Designing a nanobody against a bacterial DUF1858 domain-containing protein

The target is a bacterial DUF1858 domain-containing protein: MRPAPCRRGRSCYPMAEKKISGDMVINEVIRQYPWTLPIFHRYEVDSCCGGANTIAFAASMQGLDLDLILAELESAAAGEE

The starting nanobody, numbered sequentially along its chain, is: EVQLVESGGGLVQAGGSLRLSCAASGFTIRNESVTWYRQAPGKEREWVAAISIGGRINYADSVKGRFTISRDNSKNTVYLQMNSLKPEDTAVYYCNVLDFTNRYRYRSYWGQGTQVTVSS

Modelled complex:
Amino acid sequence: MRPAPCRRGRSCYPMAEKKISGDMVINEVIRQYPWTLPIFHRYEVDSCCGGANTIAFAASMQGLDLDLILAELESAAAGEE
Amino acid sequence: EVQLVESGGGLVQAGGSLRLSCAASGFTIRNESVTWYRQAPGKEREWVAAISIGGRINYADSVKGRFTISRDNSKNTVYLQMNSLKPEDTAVYYCNVLDFTNRYRYRSYWGQGTQVTVSS
């Protein structure tokens, strides 16, 4: 058994964790960060009836740039008080 | 029957203050998501301030530092304190409640709006 730090050899905590990832459900993101709803609307993501899909799935179906939408969502989530 | 009633709007001079209220009835706010939107004539509705189910708060950049959202669960009411008002804040202000049936579905409720007019 080799001694290891808590995770990947640097610290007991990972690097700052993203608040939003592509595997999260659209409506769960809106539930936690309601100011993200206009972002989803701007990308024409249907949150009312299609919001049970993950962000990655919706982006794939609509041909959206997943990395771009995630960056915008993460910036919005990071601005909370 | 679910109702949201905005109040507290009016005419105010630039630099003044108003406090808007969004009172819910027929529905118990249990830390539901509440967002204030505004719409000026000829413009699209834009979000202004929001408080999430978990109590997270955010503001649009144009109002940050001037507006404060708060929630009083005992009165089933959300407030928007608007200070240092500018003519560009002139709009009809709406409250919106997202009532999540579960983590994946929600109903959206809107009030009728309250007019805020800021004269220069």
């Amino acid at each position: 058994m080799r001694p290891a730090p808590c995770r990947r050899g640097r610290s007991c905590y990972p690097m700052a964790e993203k608040k939003i990832s592509g595997d999260m459900v659209i409506n769960e993101v809106i539930r936690q960060y309601p100011w993200t709803l206009p972002i989803f609307h701007r990308y024409e993501v249907d949150s009312c009836c299609g919001g049970a899909n993950t962000i990655a799935f919706a982006a794939s179906m609509q041909g959206l740039d997943l990395d771009l939408i995630l960056a915008e969502l993460e910036s919005a989530a990071a601005g909370e008080e | 029957e679910v109702q949201l009633v905005e109040s507290g709007g009016g005419l105010v001079q630039a630099g003044g203050s108003l406090r808007l209220s969004c009172a819910a009835s027929g529905f118990t706010i249990r830390n539901e998501s509440v967002t204030w939107y505004r719409q000026a004539p000829g413009k699209e509705r834009e979000w202004v301030a929001a408080i999430s189910i978990g109590g997270r708060i955010n503001y649009a950049d144009s109002v940050k530092g001037r507006f404060t959202i708060s929630r009083d669960n005992s009165k089933n009411t959300v407030y928007l304190q608007m200070n240092s008002l500018k003519p560009e804040d002139t709009a009809v202000y709406y409250c919106n409640v997202l009532d999540f049936t579960n983590r994946y579905r929600y109903r959206s409720y809107w009030g009728q709006g309250t007019q805020v007019t800021v004269s220069s």

Every structure and outcome here is a computed prediction rather than a measurement.

The binder's I57, in CDR2, makes a backbone hydrogen bond with target E81, and F100, in CDR3, rests against target N27, I30 and R31. With I57K and F100W, is predicted binding tightened or loosened? Loosened, by the look of it. Both new residues keep the old contacts, which leaves the decline unexplained.

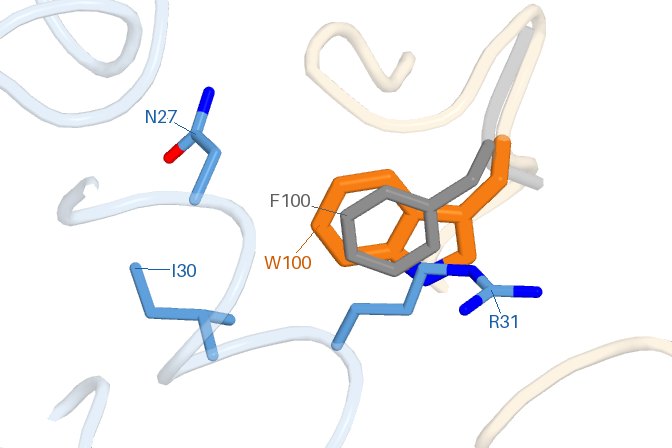
F100W beside target N27, I30 and R31, with the old side chain gray, the new one orange and the target's residues blue. In every panel, a dashed line is a polar contact in that particular model; the discussion ignores those that don't recur across predictions.

The binder's R103, in CDR3, forms a salt bridge with target E28 but lies near the like-charged R31. Should R103E, paired with F100W, bind worse than the starting design? No, about the same is predicted, and neither mutation is kept. E103 sits near the negative E28, while binder Y104 gains a hydrogen bond to that residue, perhaps offsetting the lost bridge.

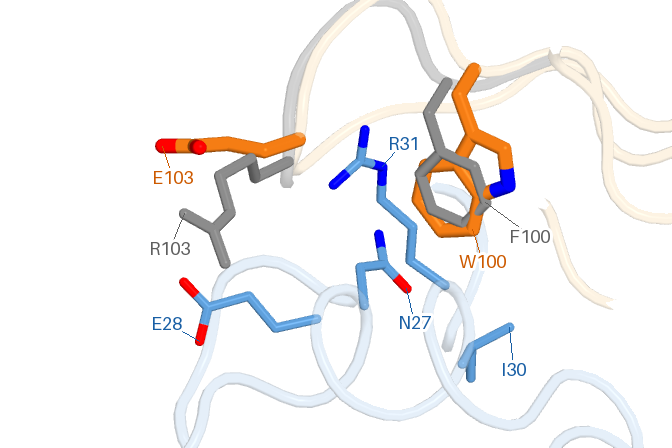
F100W and R103E with target N27, E28, I30 and R31.

The binder's S52, in CDR2, touches target P34, and L98, in CDR3, touches target L37. Is predicted binding preserved with S52G and L98W? No, it is greatly reduced, with no reliable pose. Tryptophan may crowd the leucine's space, or glycine may slacken the loop.

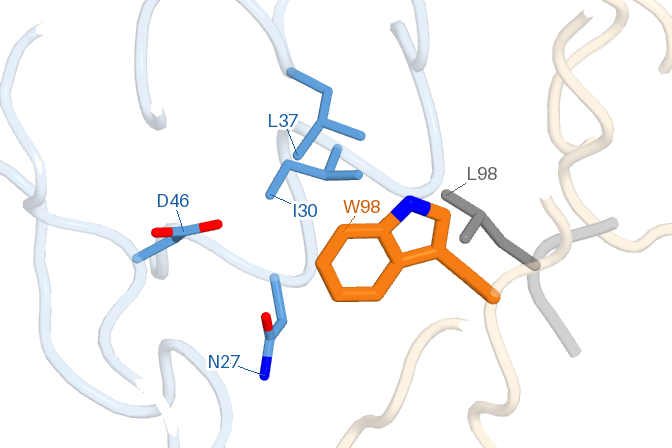
L98W with target N27, I30, L37 and D46.

The binder's I57 and Y59 both meet target E81, through a backbone bond and packing respectively. Do I57P and Y59R improve predicted binding? No, they bring a large regression, and the placement becomes uncertain. Proline cannot donate a backbone hydrogen bond and may distort the strand, though the arginine could also be responsible.

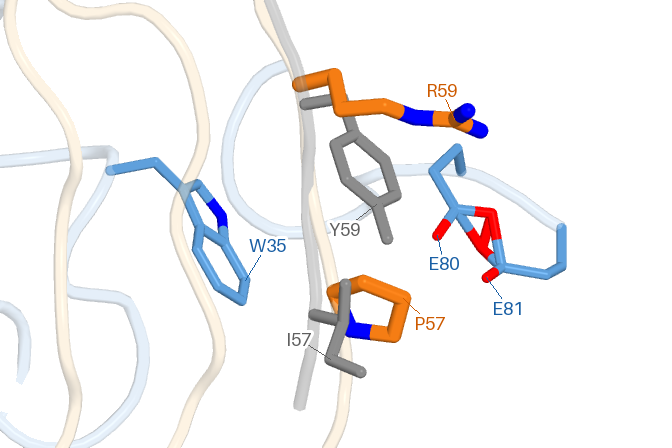
I57P and Y59R with target W35, E80 and E81.

The binder's I51, in CDR2, grazes target P34, while Y106, in CDR3, lies against target N27 and hydrogen-bonds to S47. Do I51M and Y106T impair predicted binding? Yes, severely, and no dependable complex emerges. Threonine is probably too short to replace the tyrosine's contacts, although its effect is not isolated.

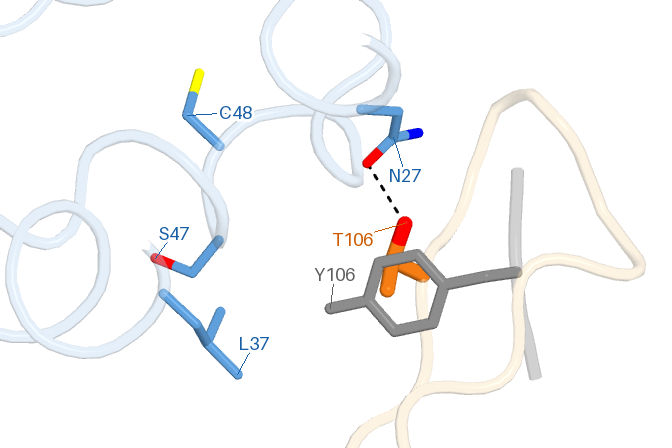
Y106T with target N27, L37, S47 and C48.

With I51N and F100M, at the binder's light contact with target P34 and its ring against target N27, I30 and R31, is predicted binding tightened or loosened? Much loosened, it seems, with no trustworthy pose. Methionine lacks the flat aromatic face, and a polar residue at 51 might unsettle the nanobody's fold.

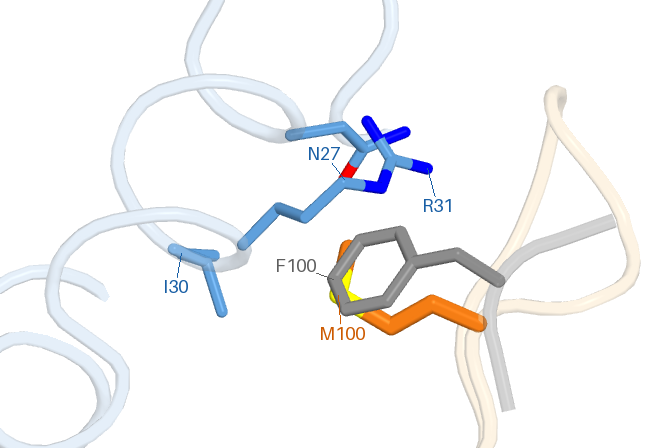
F100M with target N27, I30 and R31.

The binder's I53, in CDR2, leans on target R31, and I57 bonds to the backbone of target E81. Should I53L with I57L bind worse than the best design so far? Yes, far worse in the prediction, which finds no convincing pose. The earlier contacts do not explain why such conservative mutations cost so much.

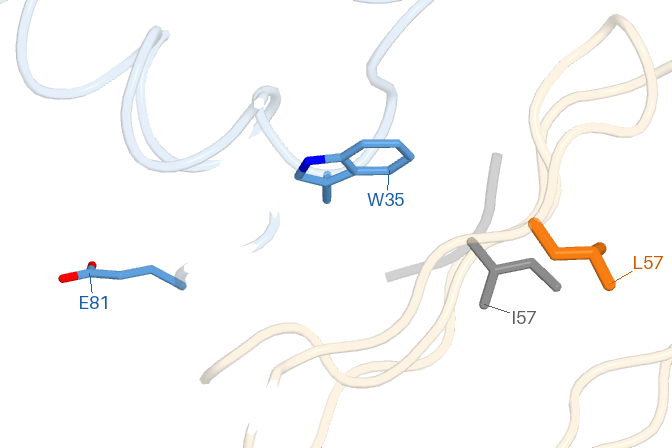
I57L with target W35 and E81.

The binder's Y104, in CDR3, touches target V25 and A52 and hydrogen-bonds through backbone to N27. Is predicted binding preserved when Y104H accompanies I57F, at the link to target E81? No, it is reduced. H104 only skims target G50, G51 and A52. F57's backbone bond moves to target E80, and binder R56 switches its salt bridge from E80 to E81. Either the smaller ring at 104 or this slip could be the cause.

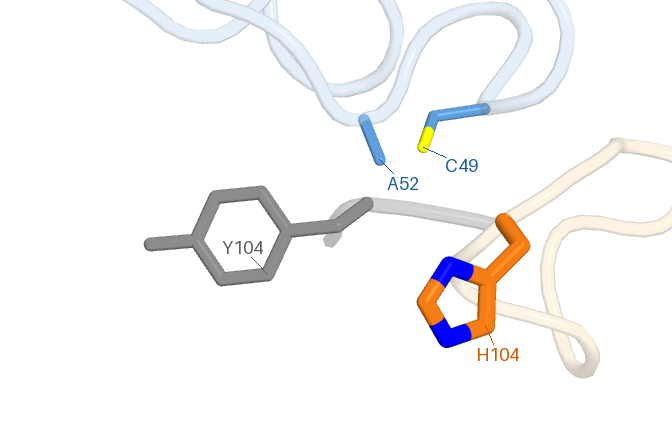
Y104H near target C49 and A52, with the old binder laid onto the new pose.

The binder's F100 and Y106 both touch target N27, and Y106 also bonds to target S47. Do F100L and Y106F improve predicted binding? No, it falls sharply, and the pose is unresolved. One mutation removes a ring and the other a hydroxyl, and either loss might destabilize CDR3's hold.

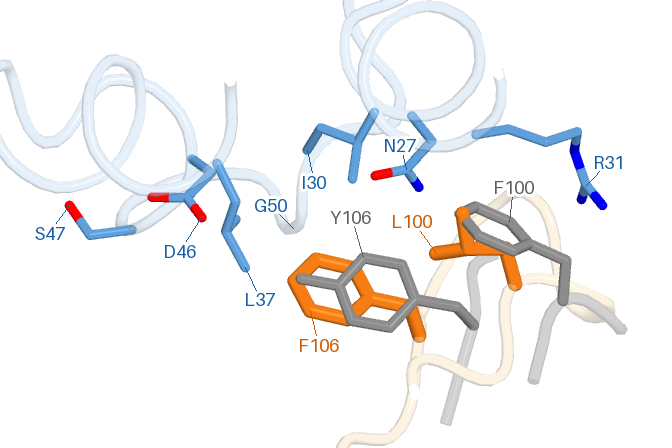
Y106F and F100L with target N27, I30, R31, L37, D46, S47 and G50.

The binder's T35, in CDR1, scarcely reaches target P34, while I53 rests on target R31. Do T35L and I53Q impair predicted binding? No, they improve it, and both carry forward in the best design so far. L35 settles against P34, and Q53 adds a hydrogen bond to R31. A larger nonpolar side chain plausibly suits the proline ring, and an amide the arginine, but their shares are unknown.

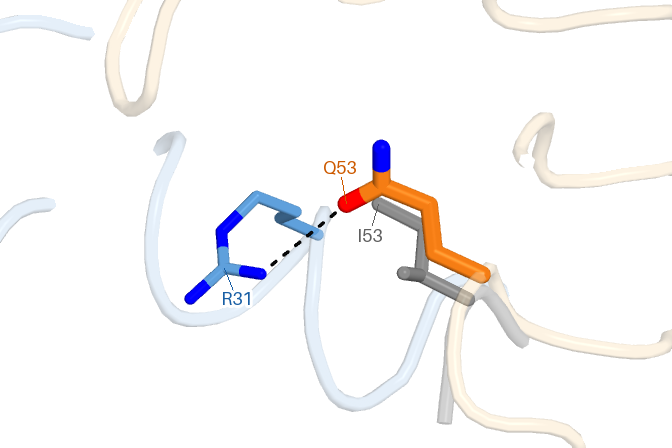
I53Q with target R31.

The binder's L35 now lies on target P34, and R103 still pairs with target E28. With L35F and R103N, is predicted binding tightened or loosened? Greatly loosened, apparently, with no reliable placement. Since an earlier variant tolerated losing that salt bridge, crowding by phenylalanine is the likelier explanation.

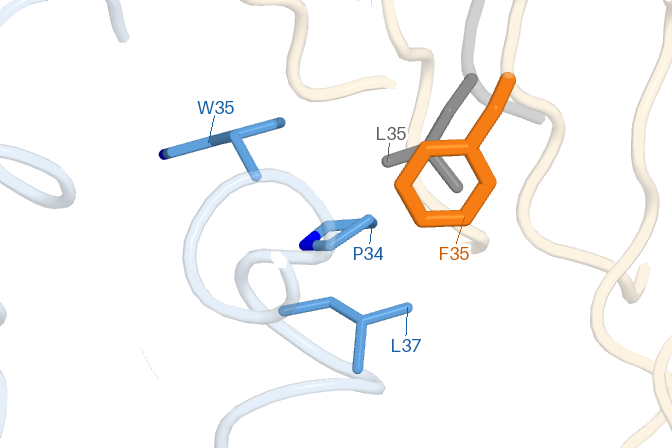
L35F with target P34, W35 and L37.

The binder's N58, in CDR2, touches target W35 and E80 and hydrogen-bonds to the backbone of A76, while F100 covers target N27, I30 and R31. Should N58A with F100L bind worse than the best design so far? Yes, it is expected to be far worse. A58 retains only W35, and L100 loses N27. Binder Y104 also leaves target V25, and Y106 leaves N27 and S47, suggesting that the smaller side chains weaken both loops' grip.

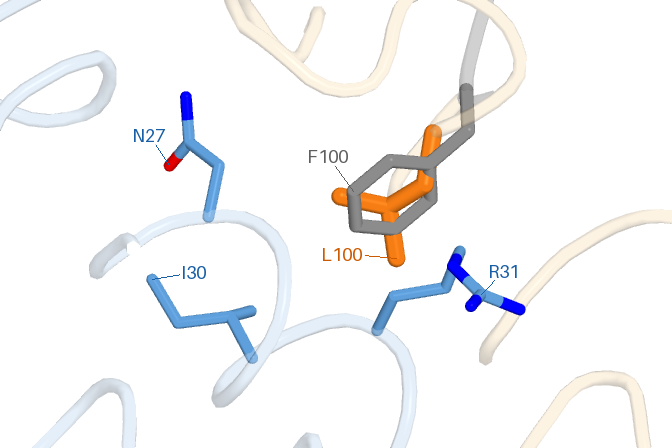
F100L with target N27, I30 and R31.

The binder's T101, in CDR3, has no lasting target contact, whereas R103 bridges to target E28. Is predicted binding preserved with T101G and R103T? Yes, essentially, though the pair is not adopted. G101 remains out of contact, T103 just brushes target R31, and binder F100 loses target N27. Again the salt bridge looks dispensable.

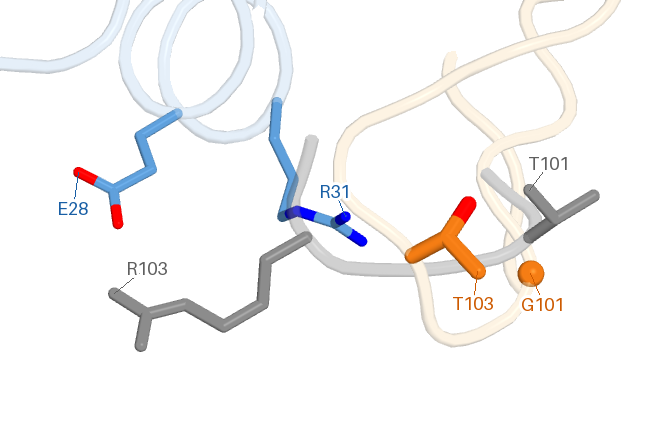
R103T and T101G with target E28 and R31.

The binder's F100 lies on target N27, I30 and R31, and Y104 on target V25 and A52. Do F100N and Y104W improve predicted binding? No, they are a major setback, leaving no credible pose. Asparagine gives up a broad nonpolar surface, and tryptophan may not fit the tyrosine's place.

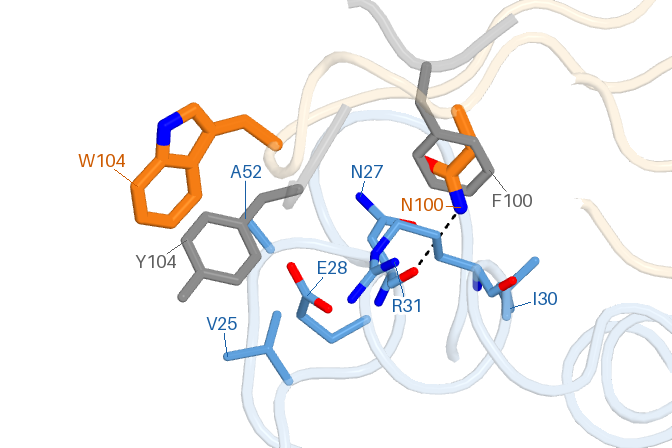
Y104W and F100N with target V25, N27, E28, I30, R31 and A52.

The binder's S52 touches target P34, and I57 bonds to the backbone of target E81. Do S52N and I57K impair predicted binding? No, they improve it, and both join the best design so far. N52 keeps P34 and adds a hydrogen bond to the backbone of target Q32, while K57 keeps the E81 bond. Binder R56 leaves target Y33 and W35 and nears the like-charged K19. The amide's extra reach may help, but this step does not separate the mutations.

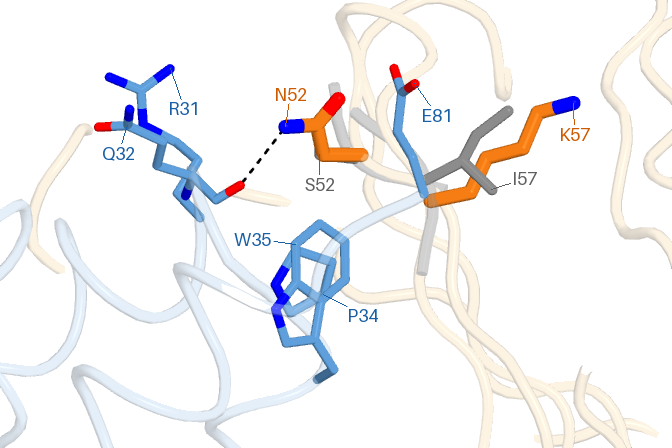
S52N and I57K with target R31, Q32, P34, W35 and E81.

The binder's Y59 now only grazes target E81, and F100 still meets target N27, I30 and R31. With Y59F and F100W, is predicted binding tightened or loosened? Tightened, it appears, and both are kept. F59 and binder K57 now pack against E81, while W100 holds the same partners and binder R103 lies near target R31. Closer packing at the target's tail may help. F100W has also appeared in worse and unchanged variants, so any benefit from it seems to depend on context.

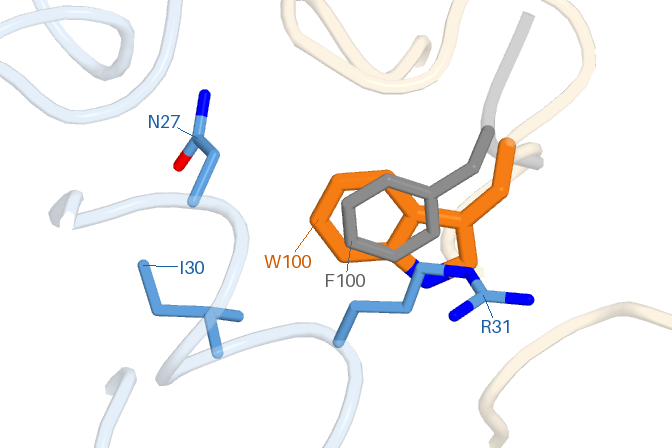
F100W with target N27, I30 and R31.

The binder's A50, in CDR2, sits against target P34 and W35, and K57 holds target E81. Should A50I with K57W bind worse than the best design so far? Yes, far worse by prediction, and the pose shifts. I50 keeps both partners, but W57 loses E81 and hardly reaches W35. Binder L35 moves from target P34 to P38, W47 leaves target W35, and N52 loses its bond to target Q32. New hydrogen bonds from binder Y37 to target H41 and R56 to target G79 do not compensate. The added bulk probably displaces the binder.

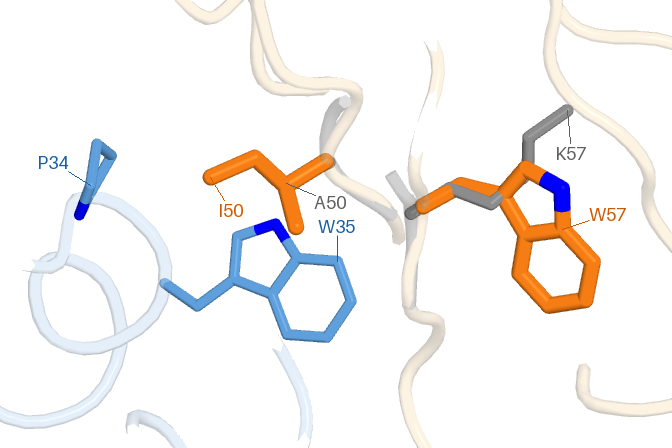
A50I and K57W near target P34 and W35, with the old binder laid onto the new pose.

The best design overall carries T35L, S52N, I53Q, I57K, Y59F and F100W, and is predicted, with a confidently modelled interface, to bind far better than the start: EVQLVESGGGLVQAGGSLRLSCAASGFTIRNESVLWYRQAPGKEREWVAAINQGGRKNFADSVKGRFTISRDNSKNTVYLQMNSLKPEDTAVYYCNVLDWTNRYRYRSYWGQGTQVTVSS

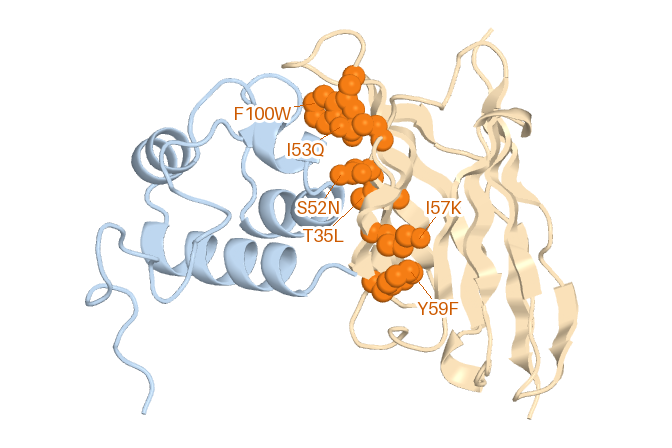
The whole final complex, with the target pale blue, the binder pale orange and side chains that differ from the start as orange spheres.

The predictions favor a snug fit around target P34, W35 and L37, supplied by binder S33, L35, framework W47, A50 and L98. Leucine suits position 35, whereas variants with bulkier residues at 35, 50 or 98 fare badly. Amides at binder 52 and 58 reach the target backbone at Q32 and A76. Glutamine at 53 is compatible, although its bond to target R31 is absent from the final model.

On the target's N27, I30 and R31 patch, the predictions favor phenylalanine or tryptophan at binder 100, flanked by Y104 and Y106, which hydrogen-bond to target N27, E28 and S47. At the target's acidic tail, they favor binder R56 bridging to E80, with K57's backbone bond and F59's ring against E81. Binder positions 101 and 103 appear more forgiving. Since mutations came in pairs, the cautions are tentative: avoid nonaromatic residues at 100, proline or large rings at 57, and replacing I51, Y104 or Y106.